Interviewer: The target is 2-amino-4-hydroxy-6-hydroxymethyldihydropteridine pyrophosphokinase from Bdellovibrionota: MSLILATGTNIGDRLQNLAQAKRQLSSAFSLQEESRIYQSAAVDYEEQPDFYNQVLVFSDPKIEPNLLMTQVLELEAELGRTRDILRGPRIIDIDILFYNDIKSETDHLSLPHPRLFERSFVIRPLMELEVFKELNKKYDFNTKFDTEAYPLKL

The starting minibinder is: MKVSRKIVERMLALFKRQGKKIGDEELGKKLENQAERIYEAFEAGDDYGFNLAIQKMLPLMMEVVHKMEEKDLGEFFRIYQDFRMERR

This is the structural model for those sequences.
Amino acid sequence: MSLILATGTNIGDRLQNLAQAKRQLSSAFSLQEESRIYQSAAVDYEEQPDFYNQVLVFSDPKIEPNLLMTQVLELEAELGRTRDILRGPRIIDIDILFYNDIKSETDHLSLPHPRLFERSFVIRPLMELEVFKELNKKYDFNTKFDTEAYPLKL
Amino acid sequence: MKVSRKIVERMLALFKRQGKKIGDEELGKKLENQAERIYEAFEAGDDYGFNLAIQKMLPLMMEVVHKMEEKDLGEFFRIYQDFRMERR
């Protein structure tokens, strides 16, 4: 089984932010797959830059779910820190999409968060991964979105 | 801002309750002060200031998370996840 994470950023050097997140996550967990980077409009795109998003698949770290959430949040916090005002803050979101077959066992933890699967910037990169073949047998994924995500042309 | 006032207020209320419940008065004051800065940026429509204030909140959040009971930790993660989803 596996740990599937989404990374996203819409501020600063977005490609560098994603690369740093992948590097830090890969030092903590064993990377198995990665999607291309996708670009999508923010919900209020008149006031925010486009998001860049990526989905990453890691081996099962065999960590209790609340501890995993805490470690992911710690990595997110560290990656969001900056000392260089000229470069601006580096804001990165790291979301847990799936952790093995675990569904939330309590009302206080949504894992996976149901609204993540309403977003093209999650589903489109996820769909290109080998792990999606098994997930698609278990879940009915949305394929129609108000805002689409497209692979970034590099 | 793309985040609803309701979500921002839920998050601020959570920090206030957890600061008192944990019994760490200094951390509670730091959280409340930073929460007010987040709210001020939110009211002003200052996207950059809002994101910066959230970034400065994260280390304080990590101190609270490590001291919370499991049931309260899950409530925190749910509110934080909702907050993140509204921003995107």

Designer: Every structure and binding outcome here comes from computation rather than experiment.

Interviewer: Binder F77, on helix 4, rests against target M69, T70 and L109. Is the F77E design better, worse or tied?

Designer: Far worse, by prediction. The model cannot place the binder reliably, so there are no new contacts to read. A charged glutamate probably suits that largely nonpolar patch poorly. F77 stays.

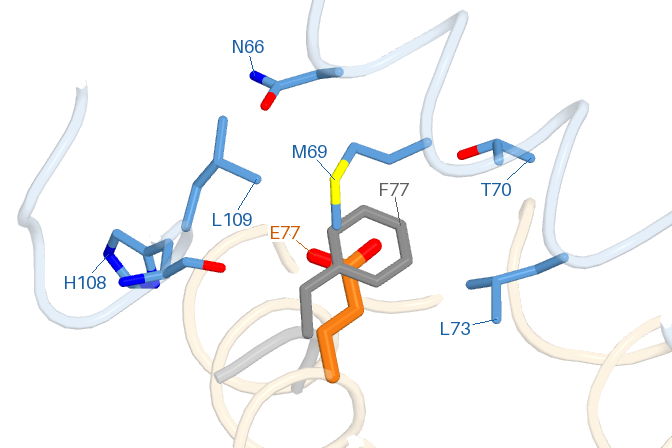
F77E near target M69, T70 and L109, with the old side chain gray, the new one orange and target residues blue. Throughout, dashed lines are the polar contacts of just the one model drawn; the text follows the consensus of the predictions, so the two can differ.

Interviewer: Binder D47, on helix 3, has no consistent target contact. Does D47N improve binding?

Designer: No, predicted binding stays about the same. Asparagine finds no partner either, so the charge seems to matter little here. Ties leave the running best unchanged.

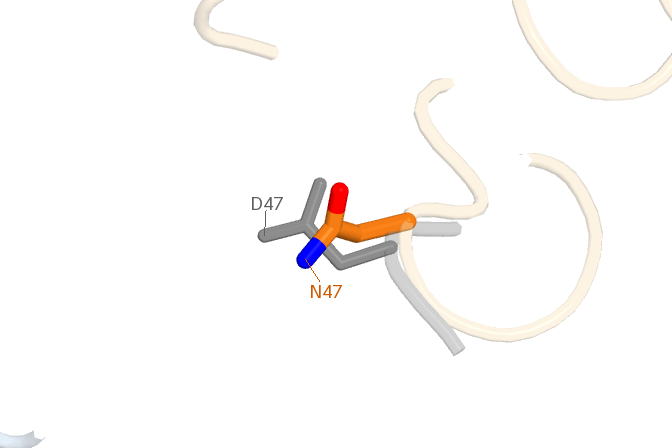
D47N, with the old binder overlaid on the new pose and no target residue close enough to draw.

Interviewer: Consider K71T, where the binder's helix 4 just grazes target H108. Does it raise, lower or preserve binding?

Designer: It preserves predicted binding. Threonine also only brushes H108, suggesting a peripheral position. K71 stays.

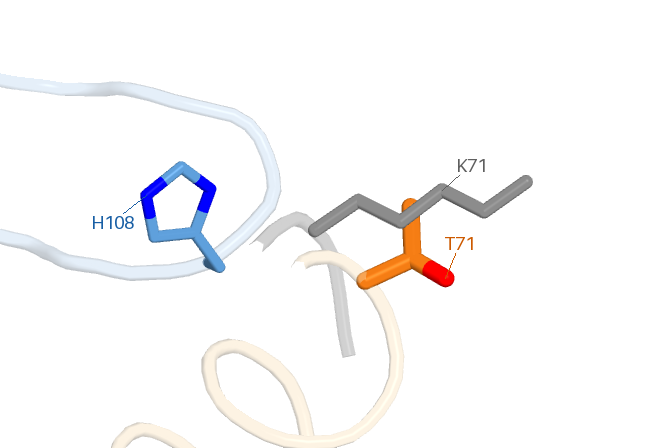
K71T beside target H108.

Interviewer: Binder G74, on helix 4, lightly touches target H108 and L109. Is binding lower or higher after G74Y?

Designer: Neither; the prediction is essentially the same. Tyrosine hydrogen-bonds to target N66 and leans on H108, but binder H66 loses its hydrogen bond to target E74, perhaps offsetting that. G74 stays.

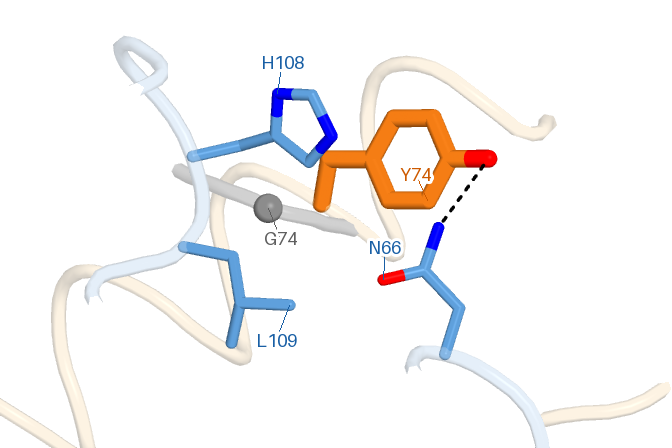
G74Y with target N66, H108 and L109.

Interviewer: Binder M85, on helix 4, contacts target H113, R115 and L116, and its backbone hydrogen-bonds to R119. How would you tag M85W: better, worse or tie?

Designer: Far better in the prediction. Tryptophan keeps those contacts and adds packing against target D95, L97, R119 and V122. Its broad ring probably fills space that methionine leaves open. This design becomes the running best.

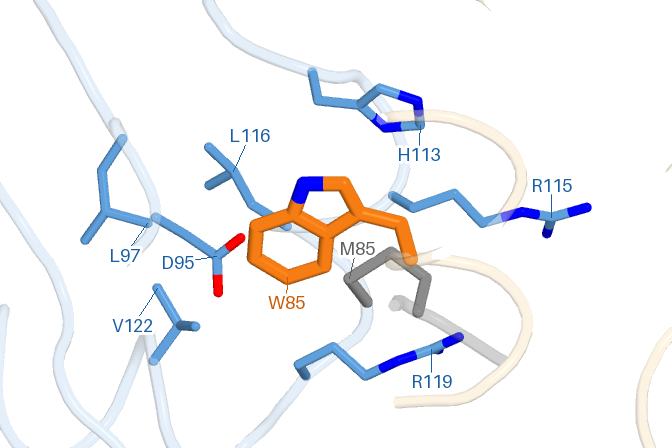
M85W among target D95, L97, H113, R115, L116, R119 and V122.

Interviewer: Binder Q55, on helix 3, touches target P89 and hydrogen-bonds to the backbone of R90. Does Q55K help?

Designer: No, computed binding is about level. Lysine keeps the P89 contact and bonds to the backbone of target G88 instead, apparently an even trade along that loop. Q55 stays.

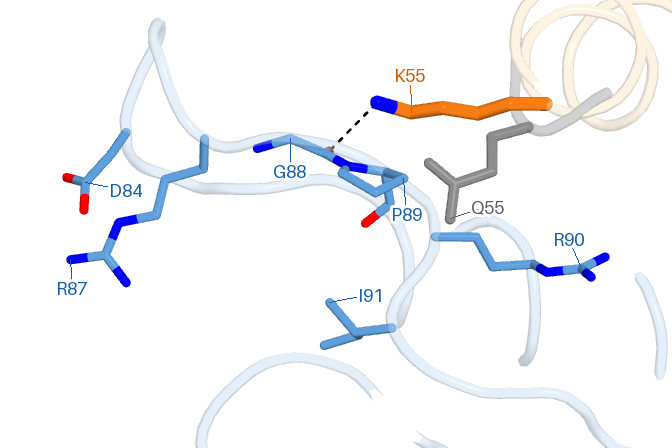
Q55K beside target G88, P89 and R90.

Interviewer: Binder R87, on helix 4, sits near another positive charge, target R90. Does R87F raise, lower or preserve binding?

Designer: It lowers predicted binding. The like-charge pairing goes, but phenylalanine finds no lasting contact, and binder R78 loses hydrogen bonds to the target backbone at E105 and H108. The local contacts don't explain the drop. R87 stays.

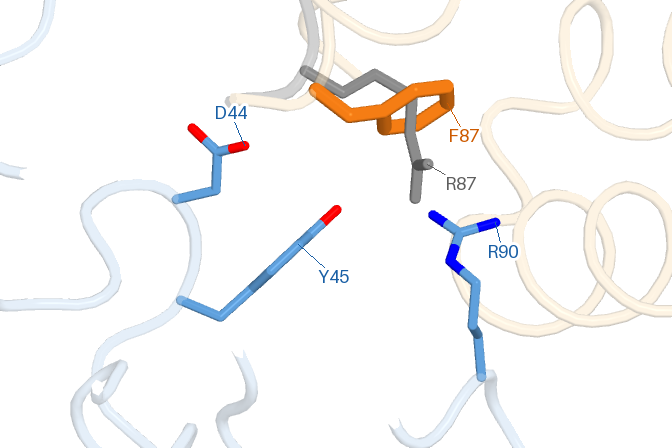
R87F with target D44, Y45 and R90.

Interviewer: Binder R84, on helix 4, forms salt bridges with target E76, D93 and D95 and bonds to the backbone of I94. Is binding lower or higher after R84H?

Designer: Essentially the same, as modelled. Histidine hydrogen-bonds to E76 and D95 and lies against D93 and D95, which may make up for the salt bridges. The swap isn't kept.

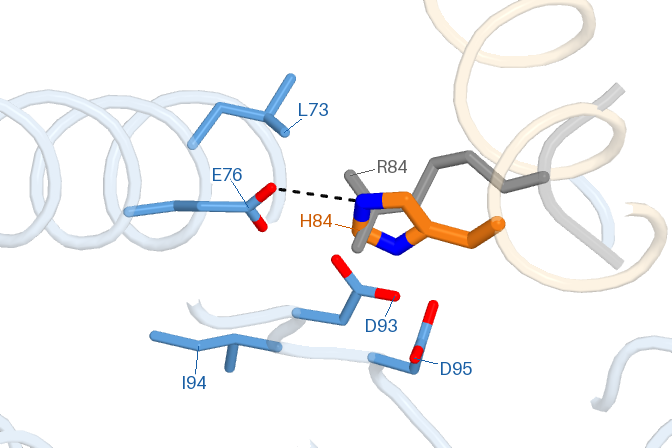
R84H among target E76, D93, I94 and D95.

Interviewer: Binder M62, on helix 3, lies across target T70, L73 and E74. Is M62V better, worse or tied?

Designer: Better, by prediction. Valine gives up T70 but keeps L73 and E74, while binder M61 gains contact with target L73. A compact side chain may let the helices settle together. This is the new running best.

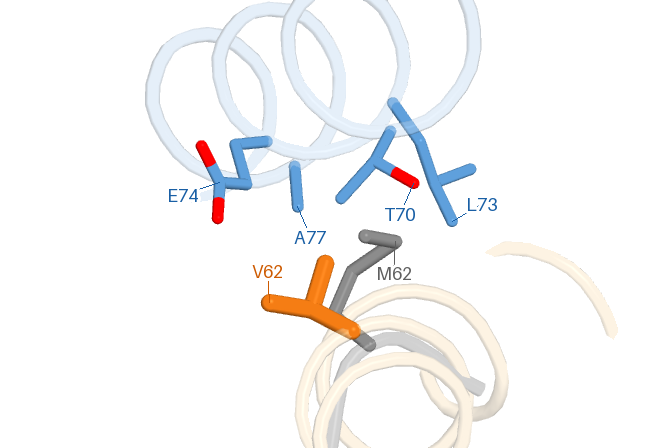
M62V with target T70, L73, E74 and A77.

Interviewer: Binder K2, in a loop, rests on target D44. Does K2H strengthen binding?

Designer: No, predicted binding hardly moves. Histidine only skims D44, so that contact probably contributes little. K2 stays.

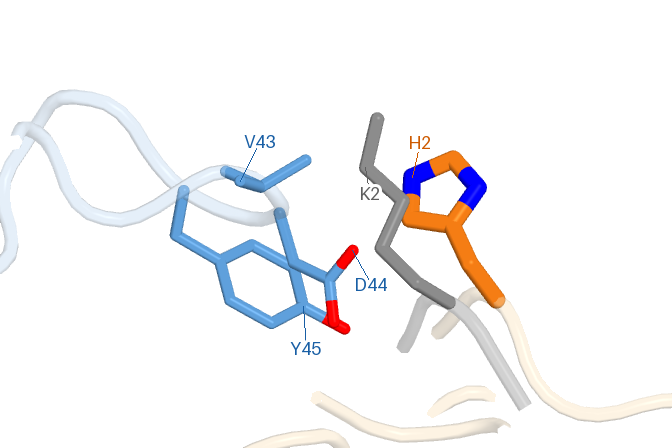
K2H near target V43, D44 and Y45.

Interviewer: Binder R78, on helix 4, now bonds to the backbone of target T106 and touches H108. Does R78T raise, lower or preserve binding?

Designer: It preserves it in the model. Threonine still touches H108 and hydrogen-bonds to the target backbone at H108 and L109, so a short polar residue seems sufficient for this loop. R78 stays.

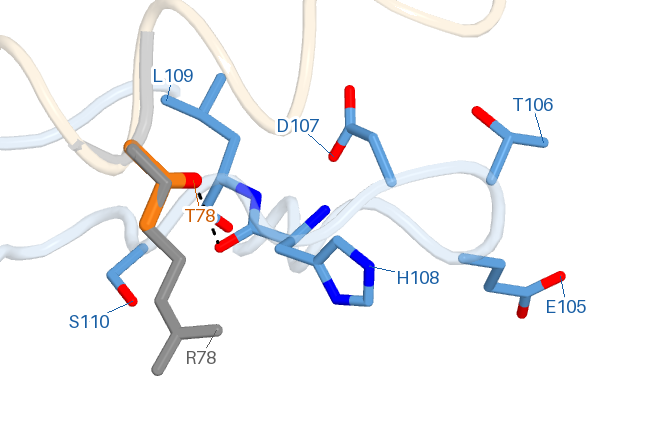
R78T beside target T106, H108 and L109.

Interviewer: Binder W85 spans target D95, L97, H113, R115, L116, R119 and V122. Is binding lower or higher after W85L?

Designer: Lower, by prediction. Leucine retains only R115 and L116, and the backbone hydrogen bond to R119 goes. Being hydrophobic is apparently not enough without the ring's reach. W85 stays.

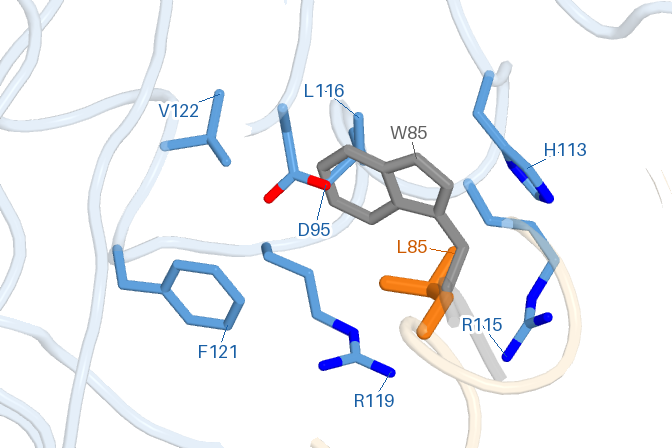
W85L among target H113, R115, L116, R119 and V122.

Interviewer: Binder R84 still pairs with target E76, D93 and D95 and bonds to the I94 backbone. Better, worse or tie for R84K?

Designer: Better, as computed. Lysine keeps all but the D93 bridge. Elsewhere, binder M1 and D47 gain hydrogen bonds to target Q48, and binder N51 meets target I11. The shorter cation may let the binder seat more favorably while still pairing with the acids. This design becomes the running best.

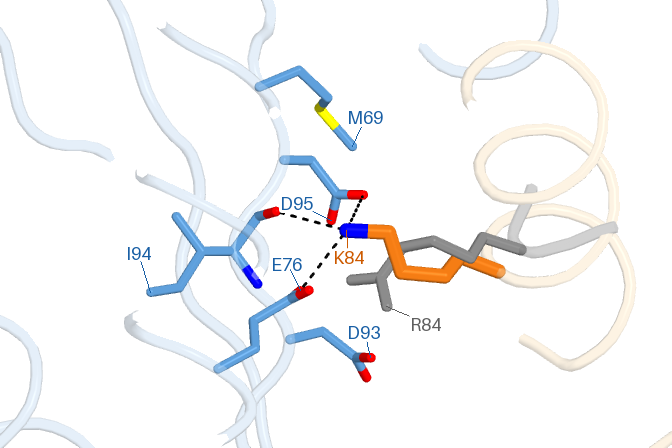
R84K among target E76, D93, I94 and D95.

Interviewer: Binder V65, on helix 3, sits against target T70. Does V65S improve binding?

Designer: No, it is predicted to bind far worse. Serine scarcely reaches T70, and those contacts with target Q48 and I11 disappear. Valine's nonpolar bulk probably helps position the helix. V65 stays.

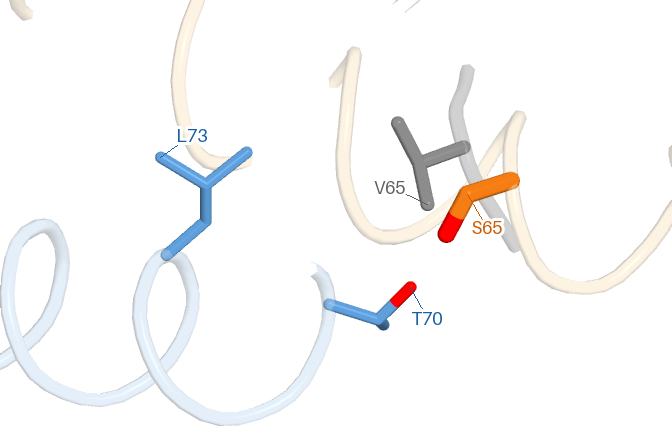
V65S with target T70 and L73.

Interviewer: Consider D47F, now that binder D47 hydrogen-bonds to target Q48. Does it raise, lower or preserve binding?

Designer: It preserves predicted binding. The ring lies against target N10, I11, Q48 and P49, but that packing may merely replace the lost hydrogen bond. D47 stays.

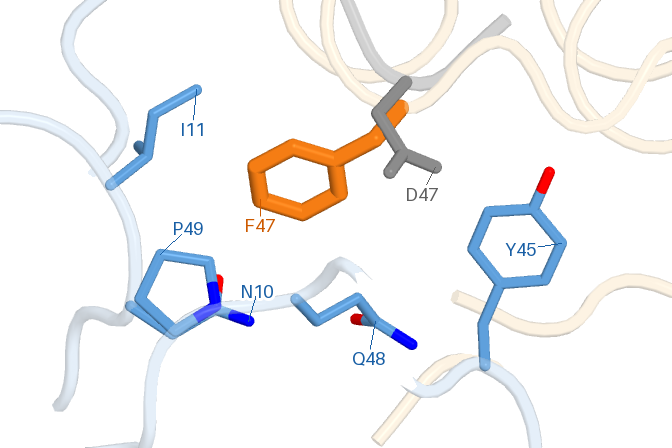
D47F near target N10, I11, Q48 and P49.

Interviewer: Binder G74 now shares a backbone-to-backbone hydrogen bond with target L109. Is binding lower or higher after G74N?

Designer: Lower, in the model. Asparagine bonds to target N66 and touches H108, but the L109 bond is lost. Tyrosine ties in a design lacking that bond, so glycine may matter only once the backbones meet. G74 stays.

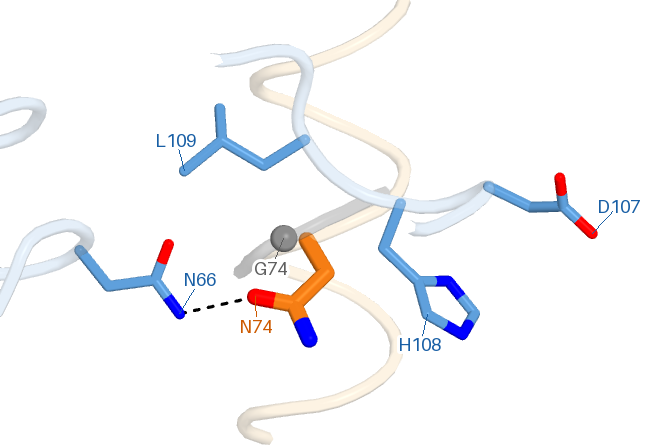
G74N with target N66, H108 and L109.

Interviewer: Binder V62 contacts target L73 and E74. Is the V62W design better, worse or tied?

Designer: Far worse, by prediction. Tryptophan keeps only E74, and the binder loses its hydrogen bonds to target Q48. The ring probably props the helices apart, consistent with valine also beating the longer methionine. V62 stays.

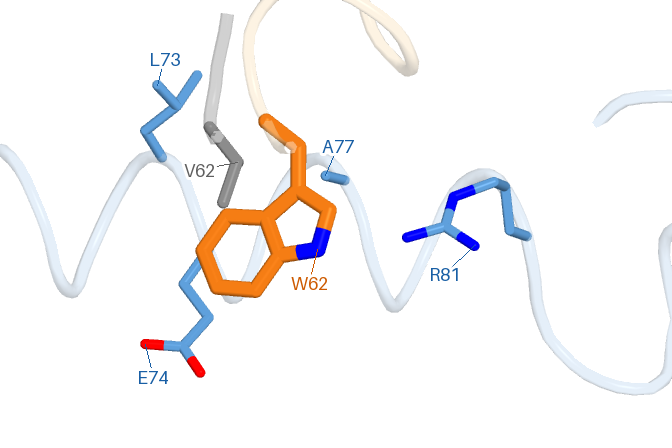
V62W with target L73, E74, A77 and R81.

Interviewer: Binder D82, on helix 4, hydrogen-bonds to target H113. Does D82Y make binding stronger?

Designer: No, predicted binding is far weaker. Tyrosine only grazes H113, and distant contacts with target Q48 and P89 are lost too. The short carboxylate likely meets the histidine in a way the bulky ring cannot. D82 stays.

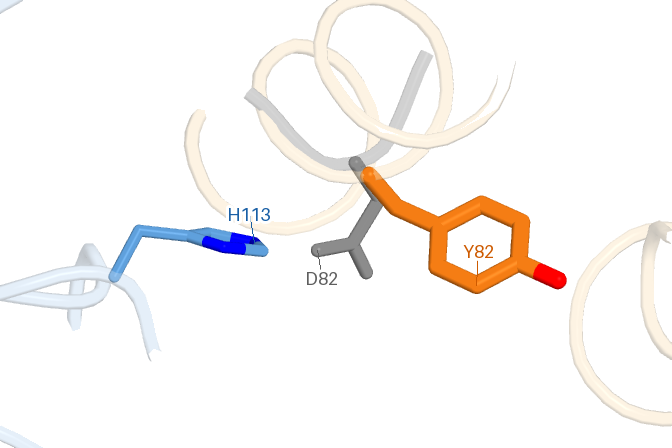
D82Y beside target H113.

Interviewer: Which design comes out best overall?

Designer: The one carrying M85W, M62V and R84K. It has a confidently modelled interface and is predicted to bind far better than the start: MKVSRKIVERMLALFKRQGKKIGDEELGKKLENQAERIYEAFEAGDDYGFNLAIQKMLPLMVEVVHKMEEKDLGEFFRIYQDFKWERR

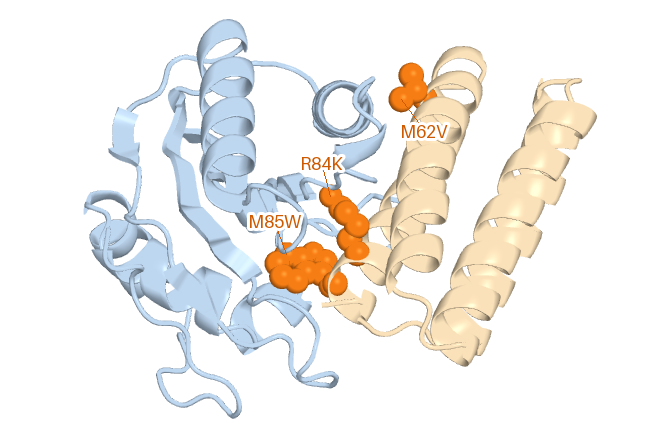
The final complex, with the target pale blue, the binder pale orange and the side chains changed by M62V, R84K and M85W as orange spheres.

Interviewer: What does this target want from a binder?

Designer: The predictions favor an interface carried by binder helices 3 and 4, with side chains sized to each site. On helix 4, they favor tryptophan at 85, reaching target L97, L116 and V122, and phenylalanine at 77 against target M69 and T70. Lysine does best of the residues tried at 84, facing target E76 and D95. Aspartate at 82 suits target H113, and glycine at 74 suits a close approach to the backbone of target L109. On helix 3, they favor compact nonpolar valines at 62 and 65, against the target helix bearing T70, L73 and E74.

Binder positions 2, 47, 55, 71 and 78 tolerate the swaps tried without predicted gain, even where contacts are added. The predictions argue against an acid at 77, a smaller side chain at 85, bulky rings at 62 or 82, serine at 65, phenylalanine at 87, and asparagine at 74 once the backbones meet.